Interviewer: The target is a bacterial DUF952 domain-containing protein, with this sequence: MIFHIVKRGDWQQALDRRRYEPPSLAAEGFIHCSTLTQTLDTANRLFRGQTDLLLLYIDPEAVAGPLEWEPPADPGDERQAEIFPHLYGALNLDAVVQAVPFPCDPDGSFRWPQTVLT

The starting minibinder has this sequence: SRLYELLSRAKKVYNRVENGEGWTLLEVADDVEEIGRELGNPTFSIMAKALREDVEHKIKIKKSAVLDVLKFLIAVTETAIAIEEAREALQ

This is the structural model for those sequences.
Amino acid sequence: MIFHIVKRGDWQQALDRRRYEPPSLAAEGFIHCSTLTQTLDTANRLFRGQTDLLLLYIDPEAVAGPLEWEPPADPGDERQAEIFPHLYGALNLDAVVQAVPFPCDPDGSFRWPQTVLT
Amino acid sequence: SRLYELLSRAKKVYNRVENGEGWTLLEVADDVEEIGRELGNPTFSIMAKALREDVEHKIKIKKSAVLDVLKFLIAVTETAIAIEEAREALQ
Repeated sequence: MIFHIVKRGDWQQALDRRRYEPPSLAAEGFIHCSTLTQTLDTANRLFRGQTDLLLLYIDPEAVAGPLEWEPPADPGDERQAEIFPHLYGALNLDAVVQAVPFPCDPDGSFRWPQTVLT
Repeated sequence: SRLYELLSRAKKVYNRVENGEGWTLLEVADDVEEIGRELGNPTFSIMAKALREDVEHKIKIKKSAVLDVLKFLIAVTETAIAIEEAREALQ
């Protein structure tokens, strides 16, 4: 299981288009993803205080594009010793297991979101 | 109660990890999956699978990230207790 953080509006556009092509795909050649244990660190570093986010649960065996494990592309990212899942290609929506609201706390930090499933 | 027993088990796993007392990521994954199953919450099977996949990819795992998963398990268990106690108060 790999994870991706997305604005709700961008995800709605992906649902309408039946594929997800974030700006990073054009700009960097890949979609940024995280492992389970990297997800909150990424959220707190790069998404602190942002609202209207969803957390995507993605099956890495179901993605259509090549999945590569690479250091951060941004040389300013402090995590240069870590490897991250980078998806080279548009995200096929049938690889997304679920999309969960991902609110931050009042201080802008994130915790694992409770699922809305009953 | 059964839910208080599950909470105690989750806190013991948390304390073992926090104190560095002989834990592995696979052992934590097994505990997370088992407690989550007894809660009837399928999210923890997904999370346990993800933890095991990180071991397979030889990704170095921060202790703080493992503690975050266990904090979430504790919080879900506490919510289940609160819901059950609220139901009992309505009887």

Designer: All the structures and binding effects here are computed predictions, not measurements.

Interviewer: Will the target be bound less tightly after the binder substitutions E53->F + D54->Y?

Designer: Yes, far less tightly, by prediction. In the starting binder's third helix, E53 hydrogen-bonds to the backbone of target M1, while D54 rests against target T35 and hydrogen-bonds to T37. With both acids replaced, no reliable pose emerges. Bulky rings may not suit these polar contacts, but the two effects can't be separated.

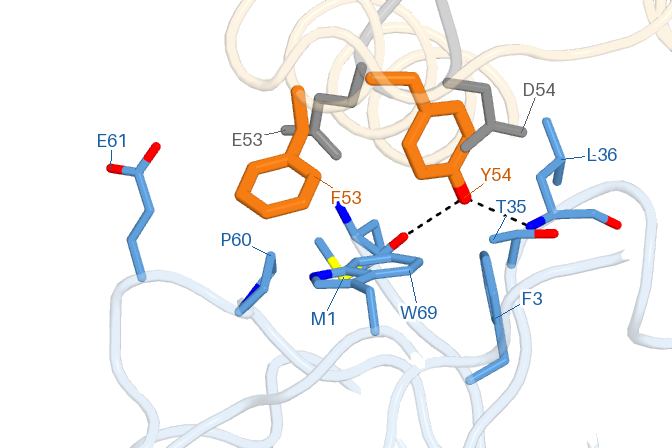
E53->F + D54->Y, with old side chains gray, new ones orange, and target M1, F3, T35, L36, P60, E61 and W69 blue. In every panel, a dashed line is a polar contact in that particular model; the text goes by what most predictions agree on, which may be fewer bonds.

Interviewer: What is your verdict on E53->D: a help, a hindrance, or neither?

Designer: Neither, really; predicted binding is about the same, so the start remains the running best. The shorter acid only grazes target M1, and binder T79 gains a hydrogen bond to target Q114. The bond to M1 seems dispensable in this variant.

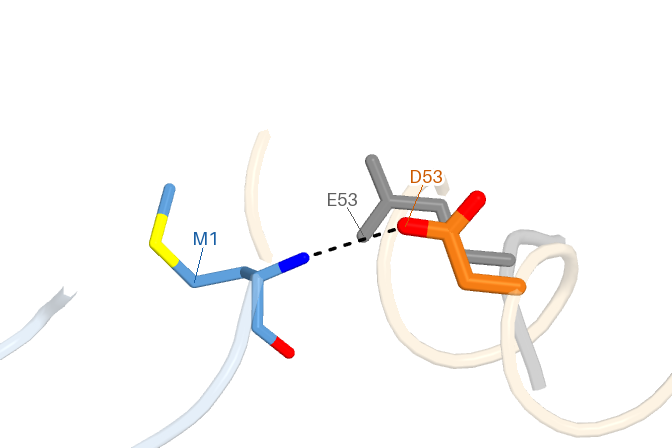
E53->D beside target M1.

Interviewer: Rate F72->H as positive, negative, or null for affinity.

Designer: Null, most likely, according to the prediction. F72, in the binder's fourth helix, lies against target W112, P113 and Q114. Histidine keeps the contacts with W112 and Q114, so a smaller, more polar ring appears adequate.

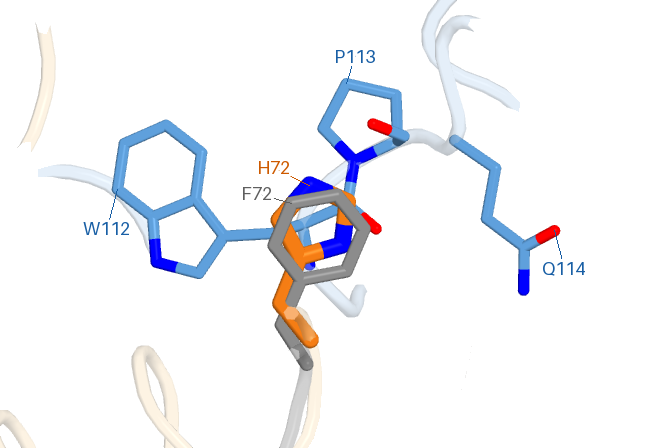
F72->H with target W112, P113 and Q114.

Interviewer: Tighter or looser binding after D68->N?

Designer: Looser is the prediction. D68, also in the fourth helix, sits against target L40, and the asparagine variant can't be placed with confidence. Asparagine is similar in size but neutral, so charge may matter, though a contact with leucine doesn't explain why.

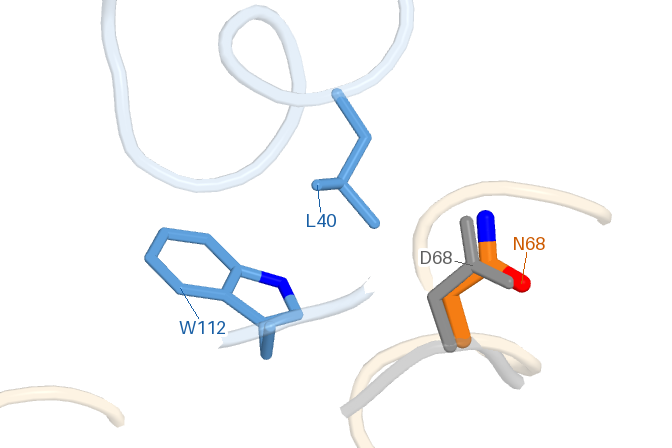
D68->N with target L40 and W112.

Interviewer: I'm thinking about A50->G + H57->R for the binder. Worth it?

Designer: Probably, yes. A large gain in binding is predicted, and this becomes the running best. In the third helix, A50 presses on target L36, which glycine hardly reaches, while arginine takes over histidine's contact with target W69. Binder D54 gains a hydrogen bond to target T35 and packing against T37.

Removing the methyl group may let the helix settle, and arginine generally pairs well with aromatic rings, but neither substitution can be credited alone.

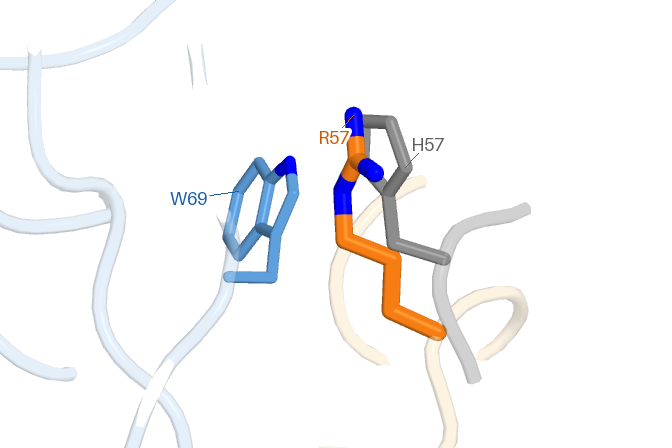
H57->R beside target W69.

Interviewer: Pick the word for binding with D68->W added: stronger or weaker?

Designer: Weaker, by a wide predicted margin. Tryptophan trades target L40 for L36 and W112, and hydrogen-bonds to the backbone of target P113. The pose shifts, and binder M47 and L51 lose their hold on target L36. The large ring seems to make its contacts at the expense of existing hydrophobic packing.

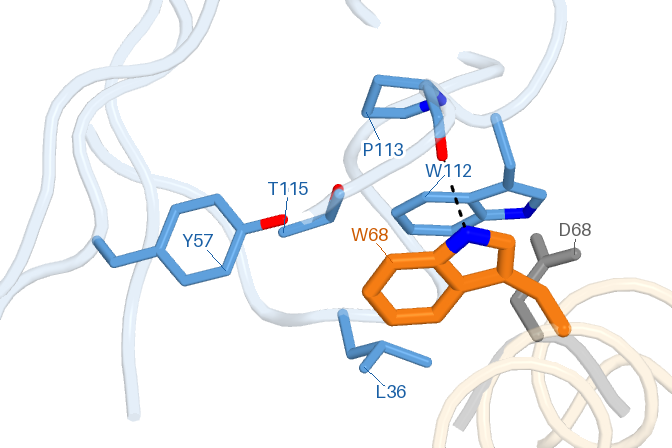
D68->W, with the old binder laid onto the new pose, near target L36, Y57, W112, P113 and T115.

Interviewer: Will the target be bound less tightly after E53->S + D68->S?

Designer: Yes, much less tightly in the prediction. Binder S53 loses glutamate's bond to target M1, and S68 only brushes target L40 and W112. Both serines remove charge and reach, so either could be responsible.

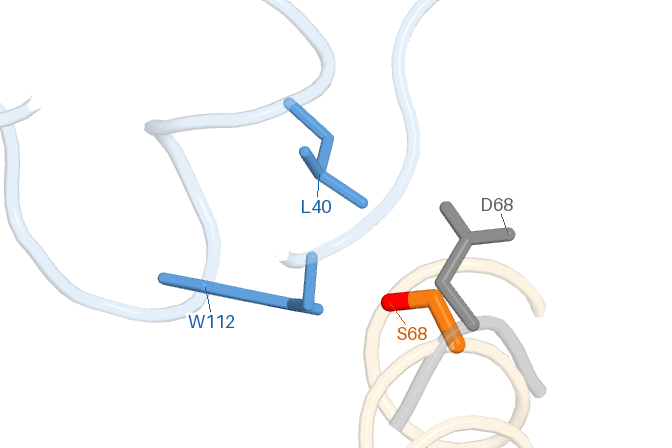
D68->S with target L40 and W112.

Interviewer: Is M47->Y + G50->A a help, a hindrance, or neither?

Designer: A large hindrance to predicted binding. M47, in the binder's third helix, lies against target L36 and W112. Tyrosine keeps L36 but exchanges W112 for packing and a hydrogen bond with target Y57, while alanine regains its contact with L36. Binder D54 loses hydrogen bonds to target T35 and the T37 backbone. Added bulk at either position may disturb the helix's fit.

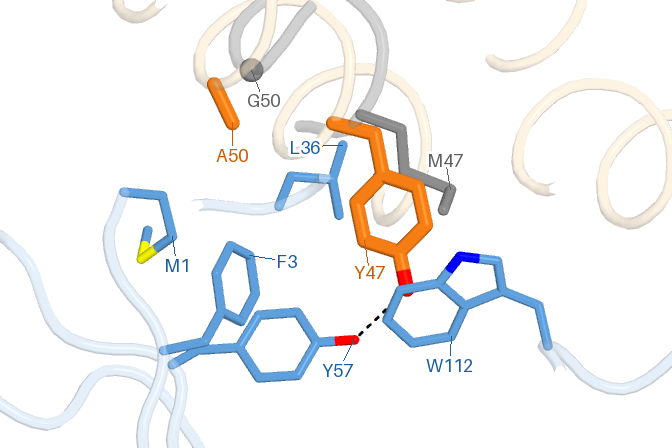
M47->Y + G50->A among target M1, F3, L36, Y57 and W112.

Interviewer: How do you rate I61->L for affinity: positive, negative, or null?

Designer: Negative, most likely; computed binding falls. Both side chains touch target T37 from a binder loop, but with leucine, binder D54 loses its hydrogen bonds to target T35 and T37. The different branching may unsettle those bonds, and a regained salt bridge from binder K62 to target E82 doesn't compensate.

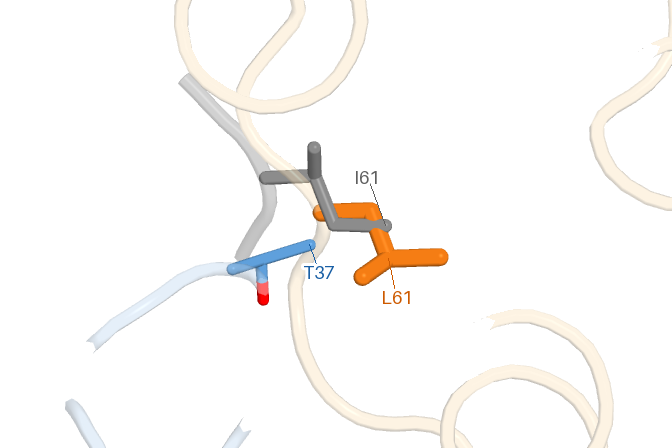
I61->L beside target T37.

Interviewer: Tighter or looser after E53->G?

Designer: Far looser, as modelled. The bond to target M1 disappears, and binder D54 loses its hydrogen bond to target T35. Since aspartate is tolerated at 53 without the M1 bond, the cause may be the lost charge, or a second glycine making this helix too flexible.

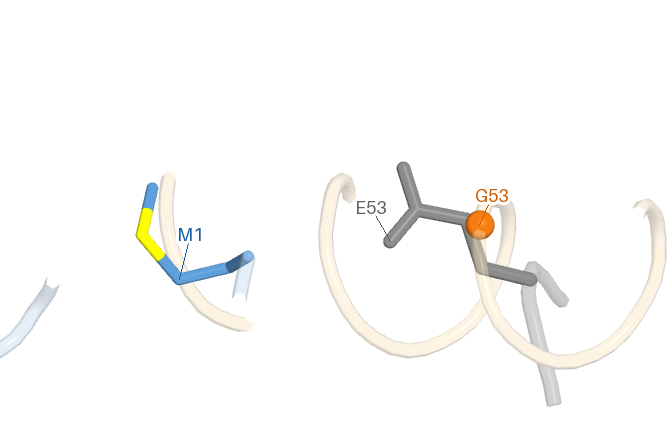
E53->G beside target M1.

Interviewer: What about I59->A? Worth it?

Designer: Probably not; binding is predicted to fall. I59 reaches from a binder loop to target T35, whereas alanine makes no lasting contact. Binder D54 also loses its hold on T35, suggesting that isoleucine's bulk supports the neighboring polar contacts.

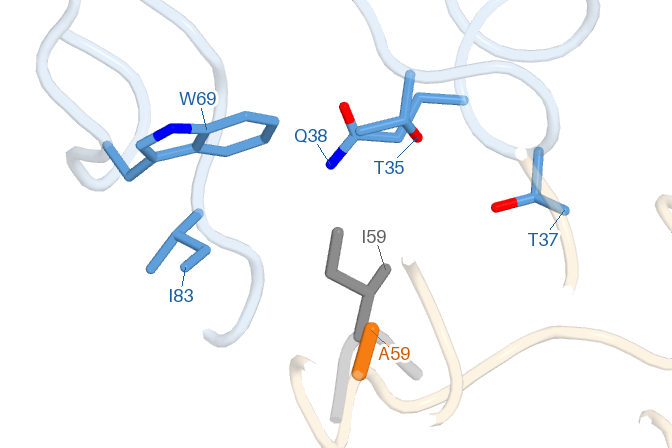
I59->A with target T35, T37, Q38, W69 and I83.

Interviewer: Which word fits the G50->V variant's binding: stronger or weaker?

Designer: Much weaker, the prediction says. Glycine leaves the third helix just skimming target L36, and with valine there is no dependable pose. A branched side chain may not fit, though there are no new contacts to confirm that.

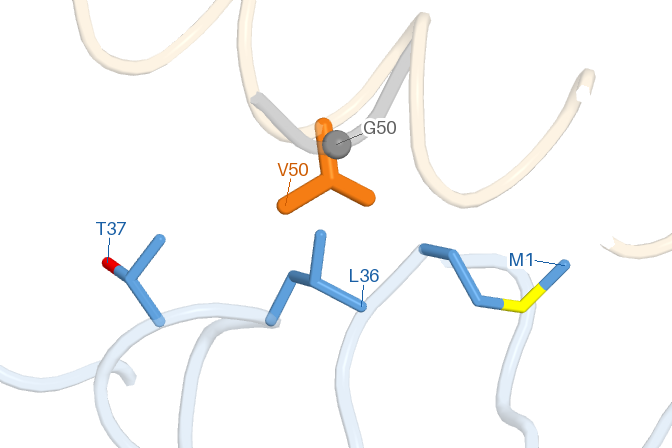
G50->V, laid onto the earlier design's pose, with target M1, L36 and T37.

Interviewer: Will the target be bound less tightly after T43->I?

Designer: No, more tightly by prediction, and I43 joins G50 and R57 in the running best. Near the start of the binder's third helix, threonine scarcely meets target T115, while isoleucine settles against target Y57. A larger nonpolar side chain plausibly suits that aromatic surface.

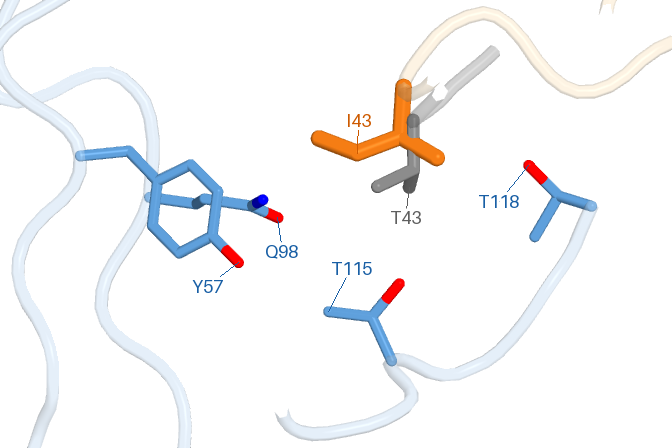
T43->I with target Y57, Q98, T115 and T118.

Interviewer: Your verdict on N41->M: a help, a hindrance, or neither?

Designer: Neither, really; little change is expected, and it isn't carried forward. N41, in the loop before the binder's third helix, has no stable target contact. Methionine reaches target L117, and binder I43 picks up target V116, but the extra packing brings no clear benefit.

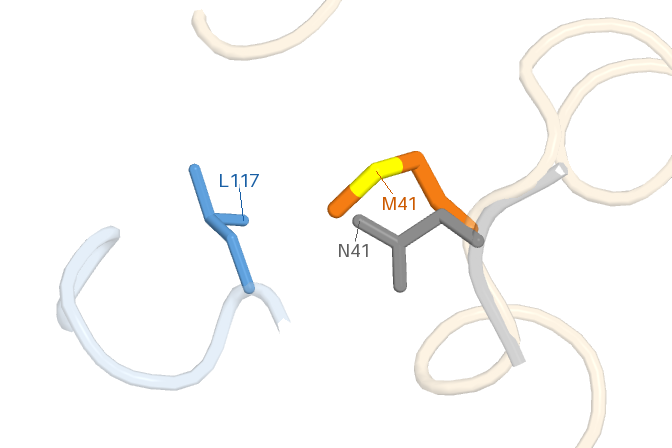
N41->M beside target L117.

Interviewer: Rate D54->S as positive, negative, or null for affinity.

Designer: Strongly negative, by prediction. In the running best, D54 nestles against target T35 and T37, hydrogen-bonding to both and to the T37 backbone. The serine variant has no trustworthy pose. A short hydroxyl side chain probably can't replace a carboxylate that accepts several bonds at once.

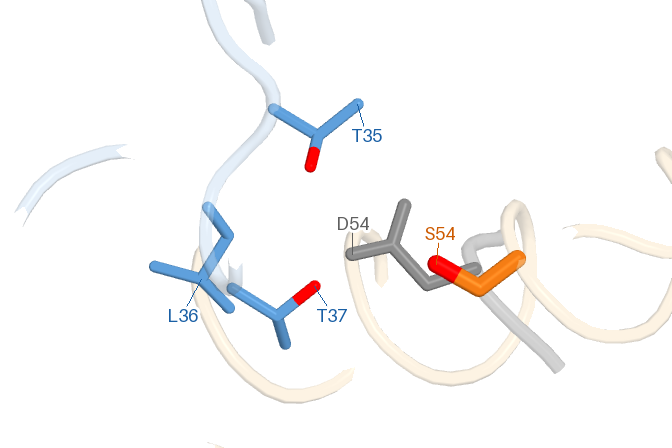
D54->S with target T35, L36 and T37.

Interviewer: Tighter or looser binding after N41->R?

Designer: Tighter, as predicted by the modelling, making this the running best. Where asparagine has no steady partner, arginine hydrogen-bonds to the backbone of target T118. Binder P42 now rests on T118 too, while I43 touches target V116 and forms a backbone-to-backbone hydrogen bond with T118. Since methionine brings no gain, length alone seems insufficient; arginine's polar tip may secure the target's tail.

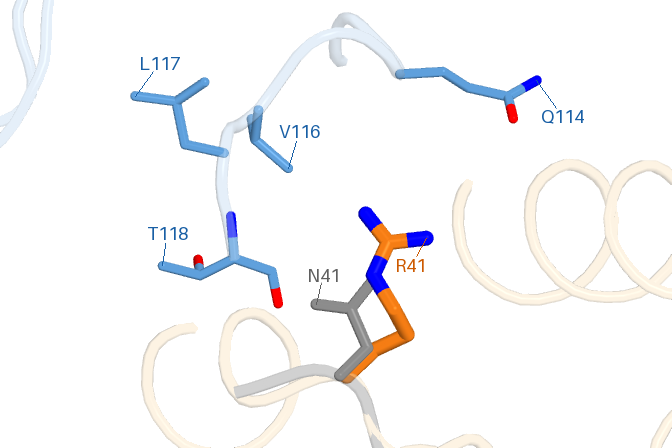
N41->R with target Q114, V116, L117 and T118.

Interviewer: Consider G50->V again, now with binder R41 and I43 in place. Worth it?

Designer: Probably not; binding is predicted to fall sharply. Valine presses on target M1 and L36, where glycine only skims L36, but binder R41 and I43 lose their hydrogen bonds to target T118. It may act as a wedge, disrupting contacts farther along the helix.

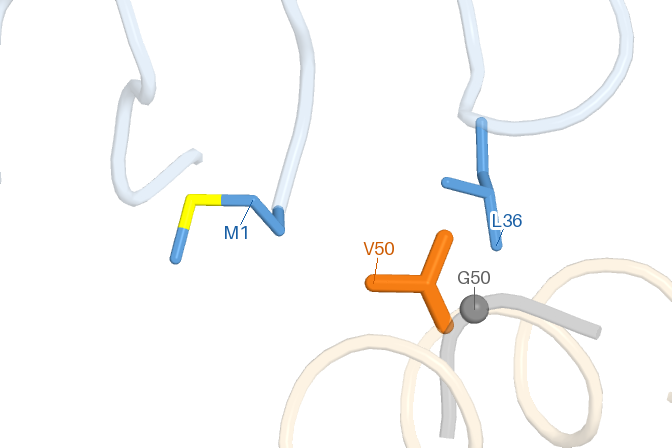
G50->V with target M1 and L36.

Interviewer: Pick the word for binding with R41->E + R57->E: stronger or weaker?

Designer: Far weaker, in the prediction. Neither glutamate holds a target contact, so binder position 41 loses target T118 and position 57 loses target W69. Binder P42 and I43 also lose contacts with the tail. Glutamate can't donate hydrogen bonds as arginine does and is less suited to an aromatic face, but this trial doesn't apportion the loss.

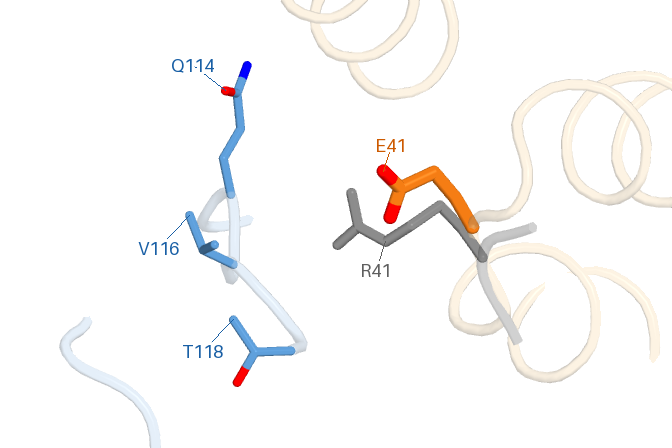
R41->E with target Q114, V116 and T118.

Interviewer: Will the target be bound less tightly after G50->M?

Designer: Yes, a large drop is predicted. Methionine goes beyond glycine's light touch to lie against target M1, F3 and L36, yet the bonds from binder R41 and I43 to target T118 vanish again. Even a flexible side chain seems to take up too much room.

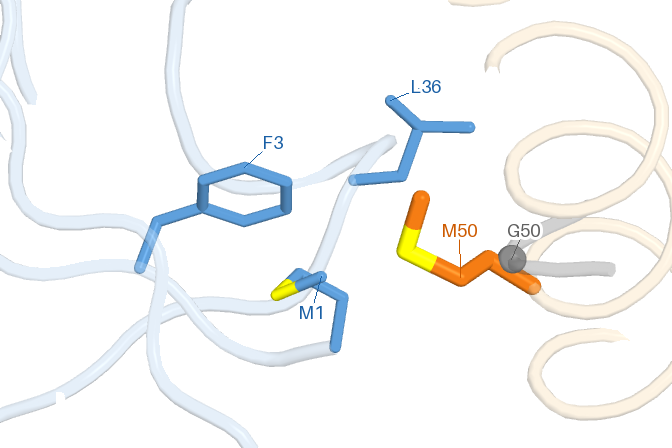
G50->M with target M1, F3 and L36.

Interviewer: Which design ranks best overall?

Designer: The one carrying N41->R + T43->I + A50->G + H57->R. It is predicted to bind far better than the start, with a confidently modelled interface. Its sequence is: SRLYELLSRAKKVYNRVENGEGWTLLEVADDVEEIGRELGRPIFSIMAKGLREDVERKIKIKKSAVLDVLKFLIAVTETAIAIEEAREALQ

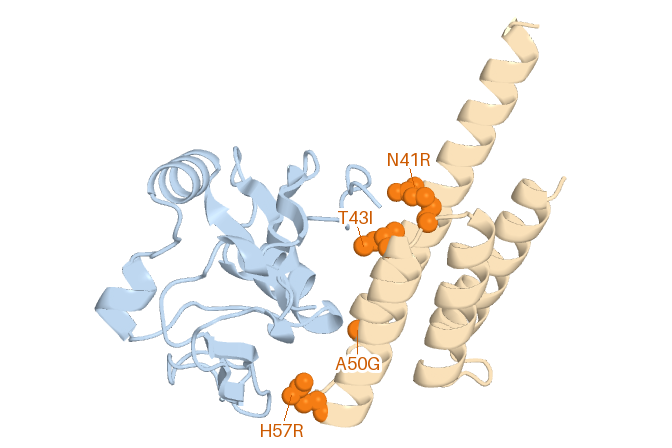
The whole final complex, with the target pale blue, the binder pale orange, and side chains that differ from the start as orange spheres.

Interviewer: So what does this target want from a binder?

Designer: The predictions favor aspartate at binder position 54, hydrogen-bonded to target T35 and T37, with isoleucines at 59 and 61 alongside. They favor glycine at 50 together with arginine at 57, which lies against target W69. At the target's tail, they favor arginine at binder 41 to bond with the backbone and isoleucine at 43 for nonpolar packing.

Binder M47 and L51 cover target L36, though neither is varied alone. Binder position 53 accepts either acid, 72 accepts phenylalanine or histidine, and 68 does best as aspartate among the residues tried.

The predictions argue against bulk at binder position 50 or 68, glycine at 53, shortening 54 or 59, and making both 41 and 57 acidic. Above all, they favor preserving the hydrogen bonds to target T35, T37 and T118 over adding packing that displaces them.